# Substitutions in a nanobody against THEM4

The nanobody covers a surface made mostly of β-strands on the acyl-coenzyme A thioesterase THEM4 from Carboxydothermus, where aromatic and aliphatic side chains lie among lysines and glutamates. Every structure and binding outcome here is computed, and nothing has been measured.

Target: MNEEEKSPNYCFACGKDNPYGLKLEFSYINDEAVAEFTARPEHQGYNGVMHGGLIATLLDEAMAQWLSFNGVRAVTAEMSIKFKKPVPIGVPLTVKGKMIYKKRKIYEMEGYVFGPEEQILAFAVAKFWQTEGEK

Starting nanobody: QVQLVESGGGLVQAGGSLRLSCAASGSISDLDIVGWYRQAPGKQREVVATSIDPDNAIYADSVKGRFTISRDNDKNTVDLQMNNLKPEDTADYYCRAVRLTPRSGVLEYWGQGTQVTVSS

Structure prediction before any mutation:
């Protein structure tokens, strides 16, 4: 009962109580974690384009949310990200995460950021390490 | 759509090297994620290497430093160079590719596999 320390969710990516957070809300659909998101002006890097680090946050959180939905507590160990196209501010996005394979405590994950009409804007492959507690 | 065919497997002595190739029916430049996986008898399939571009790859800890995934544009293949092979590398090796399309999202392809046996 301790980790989840009764405290409000302050996660930058999905925490409802973080006033500066992205407040992502994921659903579990067809073995994928899925969220809708539209970047606001305060999320930009260059004018009108979402900051690459925040795009990485979308990808990381999508993959982490798949693990959470499946009862796995894990930390990101390694991530490779491809930024295929700029992610415009104010454009509706679909963010997805899924598991590809696992071996013992290591999970291979993939994440995707789609724009309108399922245009691929960014994607990642990652290795997550399951933390103590999964049995 | 895309068909993947592995080759280069065979029998090799421990400490030796082997190069696997995965030929694609379409241009490999259209593949966004490529990878090699393996499955030993009685074991779960595991990731060996995954790459999103020529300069970036993620490897299983057991092969890091010994194996290198690469793309050969001239042969239109995704290759796995395996050095300092060990008996525990014995497995069927499978190529995987993903094409991300504007309309359909994620298209995943697998090869049929090639056998690698490392003798002690």
């Amino acid at each position: 009962m301790n980790e989840e320390e009764k405290s409000p969710n302050y996660c930058f990516a999905c925490g409802k109580d973080n006033p500066y957070g992205l407040k992502l809300e994921f659903s579990y659909i067809n073995d994928e974690a899925v969220a809708e998101f539209t970047a606001r002006p305060e999320h930009q890097g260059y004018n009108g384009v979402m900051h690459g680090g925040l795009i990485a946050t979308l990808l990381d959180e999508a993959m982490a949310q798949w693990l959470s939905f499946n009862g796995v507590r894990a930390v990101t160990a390694e991530m490779s990200i491809k930024f295929k196209k700029p992610v415009p501010i104010g454009v509706p996005l679909t963010v997805k995460g899924k598991m590809i394979y696992k071996k013992r405590k290591i999970y291979e994950m993939e994440g995707y950021v789609f724009g309108p009409e399922e245009q691929i804007l960014a994607f990642a492959v990652a290795k997550f390490w399951q933390t103590e507690g999964e049995k | 759509q895309v068909q993947l065919v592995e080759s280069g497997g065979g029998l090799v002595q421990a400490g030796g090297s082997l190069r696997l190739s995965c030929a694609a029916s379409g241009s490999i430049s259209d593949l966004d994620i490529v990878g090699w996986y393996r499955q030993a008898p009685g074991k779960q399939r595991e990731v060996v290497a995954t790459s999103i571009d020529p300069d970036n790859a993620i490897y299983a800890d057991s092969v890091k430093g010994r194996f290198t995934i690469s793309r050969d544009n001239d042969k239109n293949t995704v290759d796995l160079q395996m050095n300092n092979l060990k008996p525990e590398d014995t497995a069927d090796y499978y190529c995987r590719a993903v094409r991300l399309t504007p309309r359909s999202g994620v298209l995943e392809y697998w090869g049929q596999g090639t056998q690698v046996t490392v003798s002690s």

Numbering is sequential along each chain, with no antibody scheme applied. The binder's CDR1 and CDR2 lie over target Phe123 and Val125, CDR3 reaches target Tyr112 and Ile120, and the framework meets target Tyr101 and Glu108. Each mutant is built on and compared with the template, meaning the best design so far.

1. I58W, L100N and R103H change two binder loops. In CDR2, Ile58 rests against target Glu78, Met79, Val125, Ala126 and Lys127. In CDR3, Leu100 covers target Tyr112, Ile120 and Phe123, while Arg103 grazes target Glu117 and Glu118. With the binder modified this way, its predicted affinity falls sharply. No reliable pose emerges. A bulky indole at 58 or a polar amide at 100 could be responsible, but their effects cannot be separated.

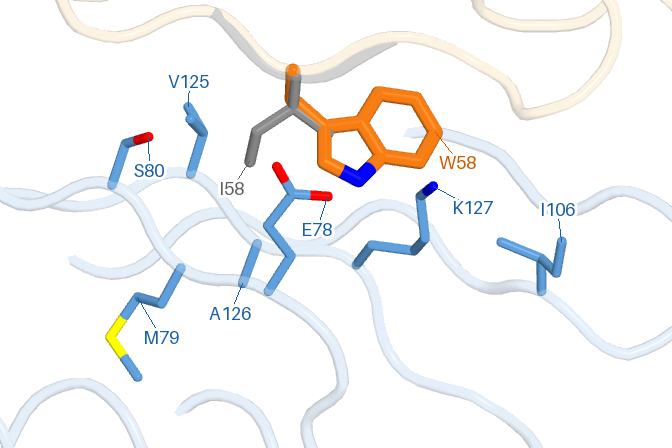
I58W laid onto the template's pose, with the old side chain gray, the new one orange, and target residues including Glu78, Val125 and Lys127 blue. The close-ups each come from a single predicted structure, whose polar contacts are dashed; the text follows the consensus of the predictions, so the two can differ.

2. T101S removes a methyl group from a CDR3 threonine that only brushes target Glu118. Honestly, this mutant looks like a wash in the prediction. Serine keeps the same marginal contact, so the methyl probably contributes little.

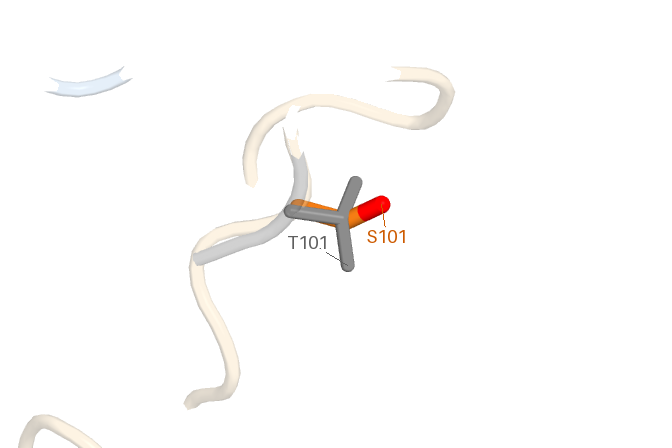
T101S, with no target residue near enough to draw.

3. P102S replaces a CDR3 proline in faint contact with target Glu117 and Glu118. When it is modeled, the complex is stabilized, and this mutant becomes the template. Serine skims the same glutamates and also target Gln119. Such light contacts hardly explain the gain, though a more flexible, polar residue may let the loop settle beside this acidic edge.

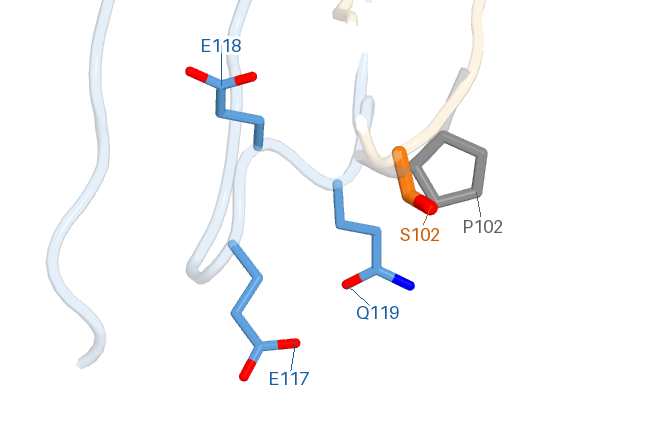
P102S beside target Glu117, Glu118 and Gln119.

4. G105W puts a large aromatic on a CDR3 glycine that lies just within reach of target Phe114 and Glu118. The predicted effect on binding is negative. Tryptophan finds no lasting partner, although binder Glu46 gains contact with target Tyr101. The loop may need glycine's small size or backbone freedom here.

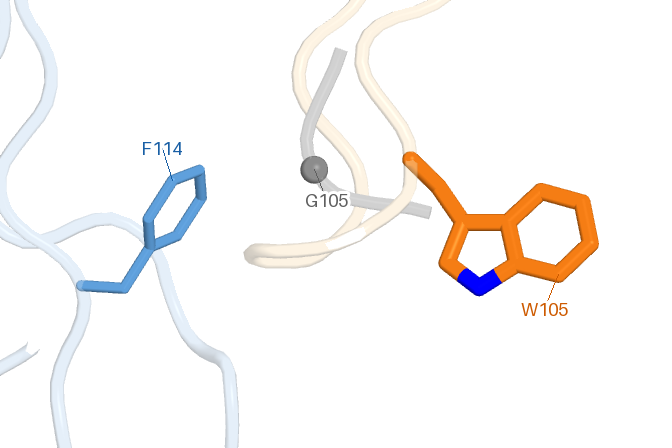
G105W near target Phe114.

5. I52E, I58K and L100G replace three aliphatic binder residues. Ile52 in CDR2 lies against target Ser80, Ile81, Lys82, Phe123 and Val125. Binder Ile58 meets target Glu78 and Val125, and binder Leu100 covers target Tyr112, Ile120 and Phe123. The computed verdict: probably a far worse binder. The nanobody cannot be placed with confidence, plausibly because charged groups and a glycine are poor replacements for nonpolar packing.

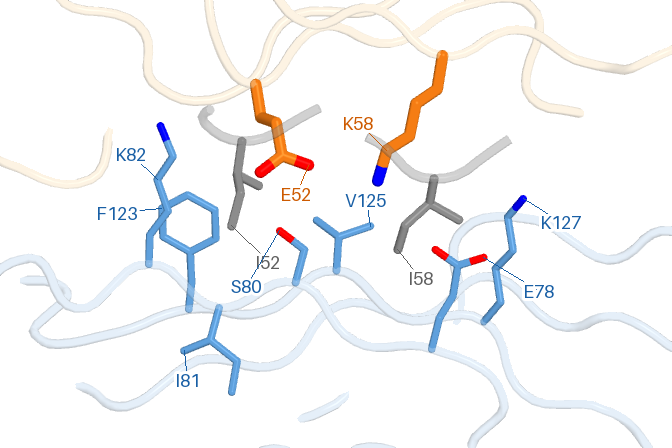
I52E and I58K with target Glu78, Lys82, Phe123, Val125 and their neighbors.

6. D55G, I58M and R103S come together. Binder Asp55 has no consistent target contact, Ile58 sits on target Glu78 and Val125, and binder Arg103 grazes target Glu118. If you make these substitutions, predicted binding goes up, and all three enter the template. Met58 keeps both partners and adds target Ala126, while Gly55 and Ser103 remain peripheral. Binder Asp53 now leans on target Lys82, and binder Lys64 loses its salt bridge to target Glu78. Flexible methionine may fit the sheet better, but no single substitution can take the credit.

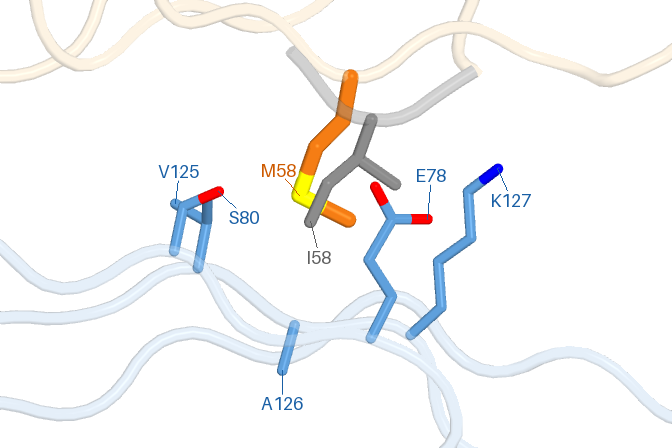
I58M with target Glu78, Ser80, Val125, Ala126 and Lys127.

7. I33V, I52V and Y59F each trim a binder side chain. Ile33 in CDR1 contacts target Glu110, Phe123 and Val125, and binder Ile52 contacts target Ser80, Ile81, Phe123 and Val125. The backbone of binder Tyr59 hydrogen-bonds to target Lys127. Through these changes, the binder's predicted affinity drops steeply. There is no dependable pose to inspect. Both isoleucines share a nonpolar patch, so shortening them together may leave it underpacked, though the lost tyrosine hydroxyl could also matter.

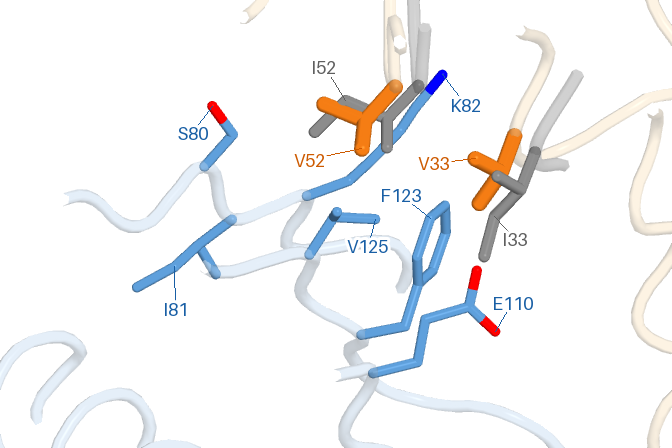
I52V and I33V with target Ser80, Ile81, Lys82, Glu110, Phe123 and Val125.

8. N56T changes a CDR2 asparagine that hydrogen-bonds to target Ser80. Frankly, the modeled mutant looks no better or worse. Threonine only brushes that serine, which suggests the hydrogen bond is worth little. The template keeps Asn56.

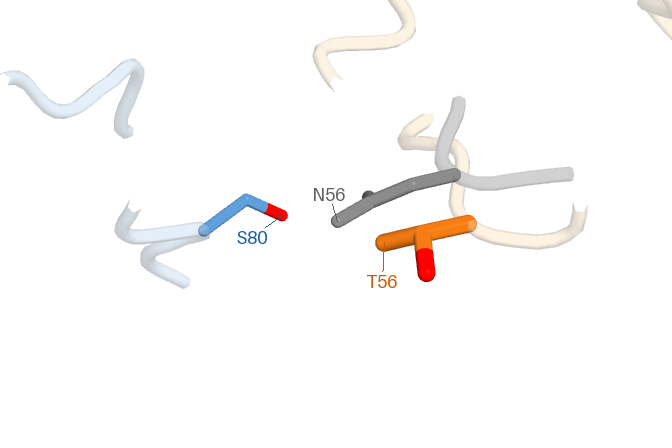
N56T beside target Ser80.

9. I52W, Y59F and L100G alter the binder's Ile52 (against target Ser80, Ile81, Phe123 and Val125), Tyr59 (backbone bond to target Lys127) and Leu100 (against target Tyr112, Ile120 and Phe123). When they are modeled, the complex is severely destabilized. No convincing arrangement is found. Crowding at 52 and a cavity at 100 could each spoil the fit around target Phe123.

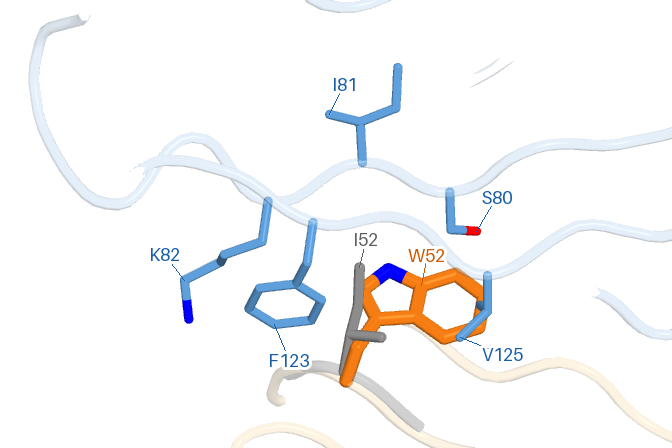
I52W laid onto the template's pose, with target Ser80, Ile81, Lys82, Phe123 and Val125.

10. L100I moves the branch point of the CDR3 side chain covering target Tyr112, Ile120 and Phe123. The computed effect on binding is positive, and the substitution joins the template. Binder Ile100 keeps those partners and also reaches target Phe114, while binder Arg45 gains a hydrogen bond to target Tyr101. Isoleucine is similarly hydrophobic, so its shape probably suits this largely aromatic patch better.

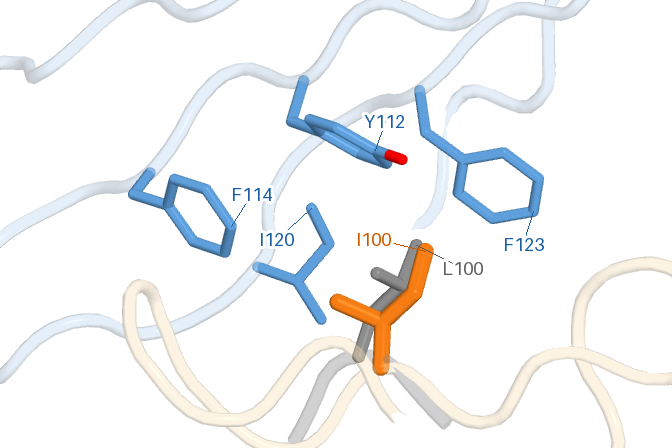
L100I with target Tyr112, Phe114, Ile120 and Phe123.

11. V34L, Y59D and T101L span all three CDRs. Binder Val34 has no regular target partner, Tyr59 bonds through its backbone to target Lys127, and binder Thr101 skims target Glu118. The prediction reads: probably a worse binder. The new residues keep the old contact pattern, but binder Tyr37 and Arg45 let go of target Tyr101 as binder Glu46 moves against it. Those shifts need not be the cause. Trading an aromatic ring for a charge at 59 might instead unsettle CDR2.

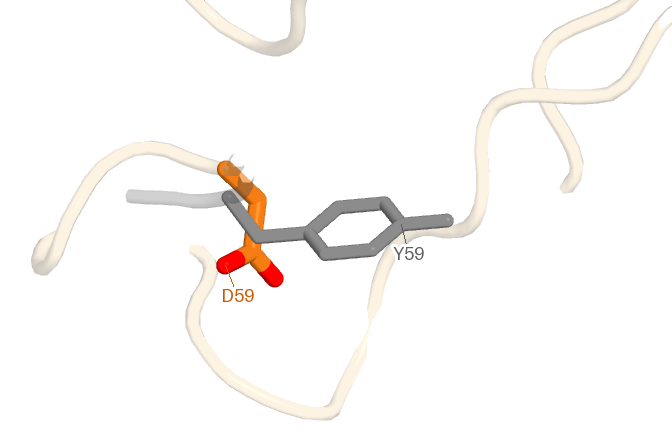
Y59D, with no target residue close enough to show.

12. T101L alone enlarges the CDR3 residue that skims target Glu118. If you make it, predicted binding stays put, and so does the template. Leucine remains at the margin, and a new hydrogen bond from binder Ser103 to target Glu118 brings no evident benefit. T101L by itself is therefore unlikely to explain the previous loss.

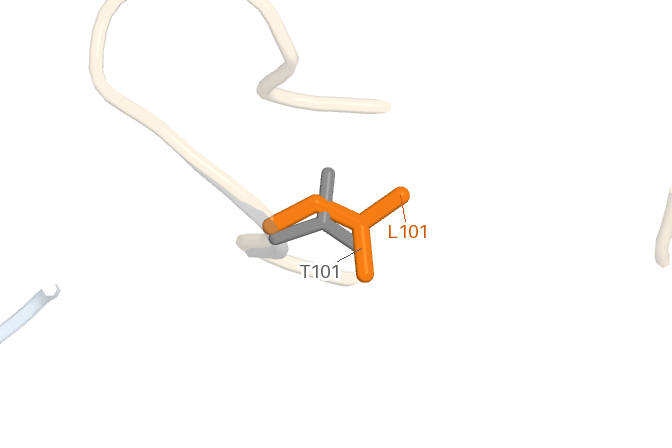
T101L, with no target residue within drawing range.

13. P54S replaces a CDR2 proline that makes no sustained target contact. With this modification, expected affinity holds steady, and the template is unchanged. Serine also stays off the target. In the framework, Glu46 and Val47 gain contact with target Tyr101, binder Arg45 loses its hydrogen bond to it, and binder Tyr37 loses packing against target Tyr101 and Glu108. This side of the interface seems to tolerate rearrangement.

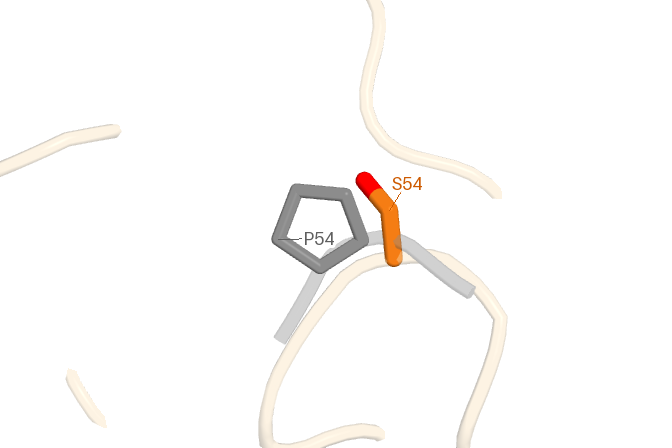
P54S, with no target residue near enough to appear.

14. I100R puts a charge on the CDR3 position nestled against target Tyr112, Phe114, Ile120 and Phe123. Honestly, this mutant looks like a big step backward in the prediction. No trustworthy pose remains, and this time a single substitution is responsible. The patch likely needs compact nonpolar packing, and the nearby target glutamates apparently cannot compensate for placing arginine there.

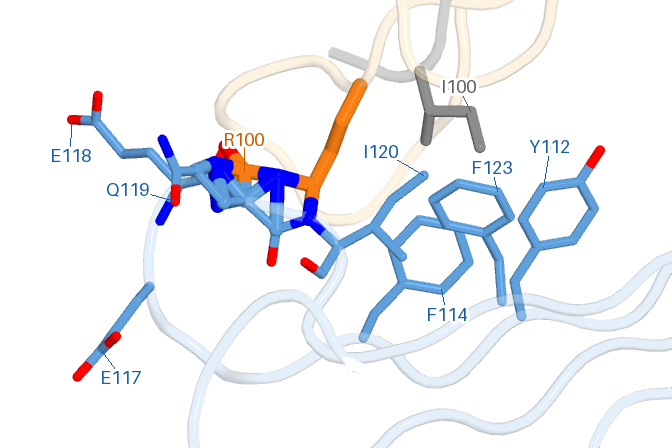
I100R with target Tyr112, Phe114, Glu118, Ile120, Phe123 and their neighbors.

15. V34L, P54S and R99Q change one residue in each CDR, none of them in persistent contact with the target. When they are modeled, the complex is essentially unaffected, so none is kept. The replacements find no partners either. With V34L tolerated here and T101L tolerated alone, Y59D becomes the main suspect in mutant 11, although it is not tested by itself.

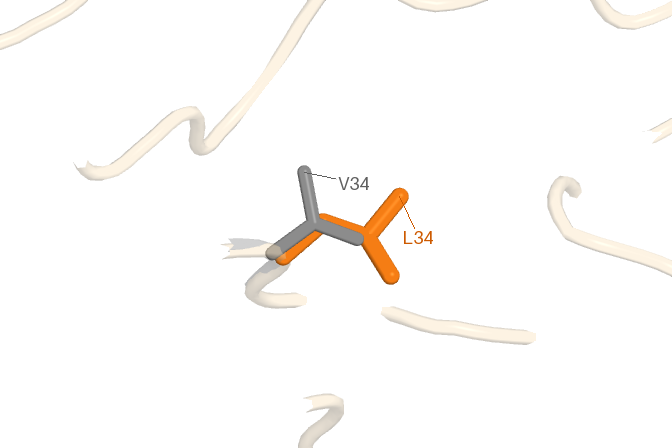
V34L, with no target residue close enough to draw.

16. R99Q alone removes the charge from a CDR3 residue with no stable target partner. Its predicted effect on binding is neutral, and the template stands. Glutamine makes no lasting contact. Binder Tyr37 and Arg45 release target Tyr101 while binder Glu46 meets it, just as in mutant 11, so that shift is a poor explanation for the earlier loss.

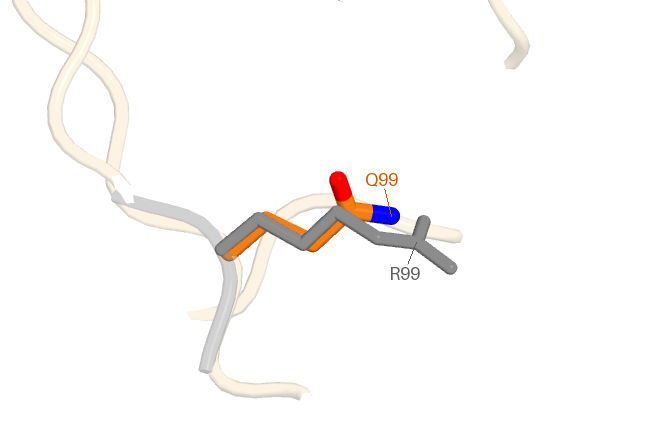
R99Q, with no target residue near enough to include.

The best design is mutant 10, which carries D55G, I58M, L100I, P102S and R103S. It is predicted to bind far better than the starting nanobody, with moderate confidence in the modeled interface.

Final nanobody: QVQLVESGGGLVQAGGSLRLSCAASGSISDLDIVGWYRQAPGKQREVVATSIDPGNAMYADSVKGRFTISRDNDKNTVDLQMNNLKPEDTADYYCRAVRITSSSGVLEYWGQGTQVTVSS

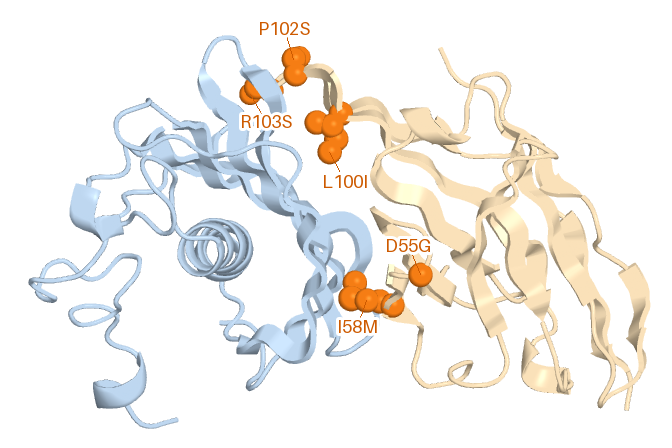
The final complex, with the target pale blue, the binder pale orange and the side chains that differ from the start as orange spheres.

Against this target, the predictions favor closely fitted aliphatic side chains over the nonpolar part of the sheet. The clearest case is binder position 100, where isoleucine beats leucine on the patch of target Tyr112, Phe114, Ile120 and Phe123. They also favor keeping binder Ile33 and Ile52 over target Phe123 and Val125, with methionine at 58 and tyrosine at 59, though that evidence comes from combined substitutions.

Around this core, binder Asp32, Glu46, Asp53, Asp61 and Arg96 form modeled salt bridges with target Lys84, Lys103, Lys82, Lys127 and Glu110, respectively, but no mutant tests them directly. Serine is favored over proline at binder 102, while the changes tried at 34, 54, 56, 99 and 101 offer little. The predictions argue against arginine at binder 100, tryptophan at 105, and combinations that shrink, greatly enlarge or add polarity to the core side chains.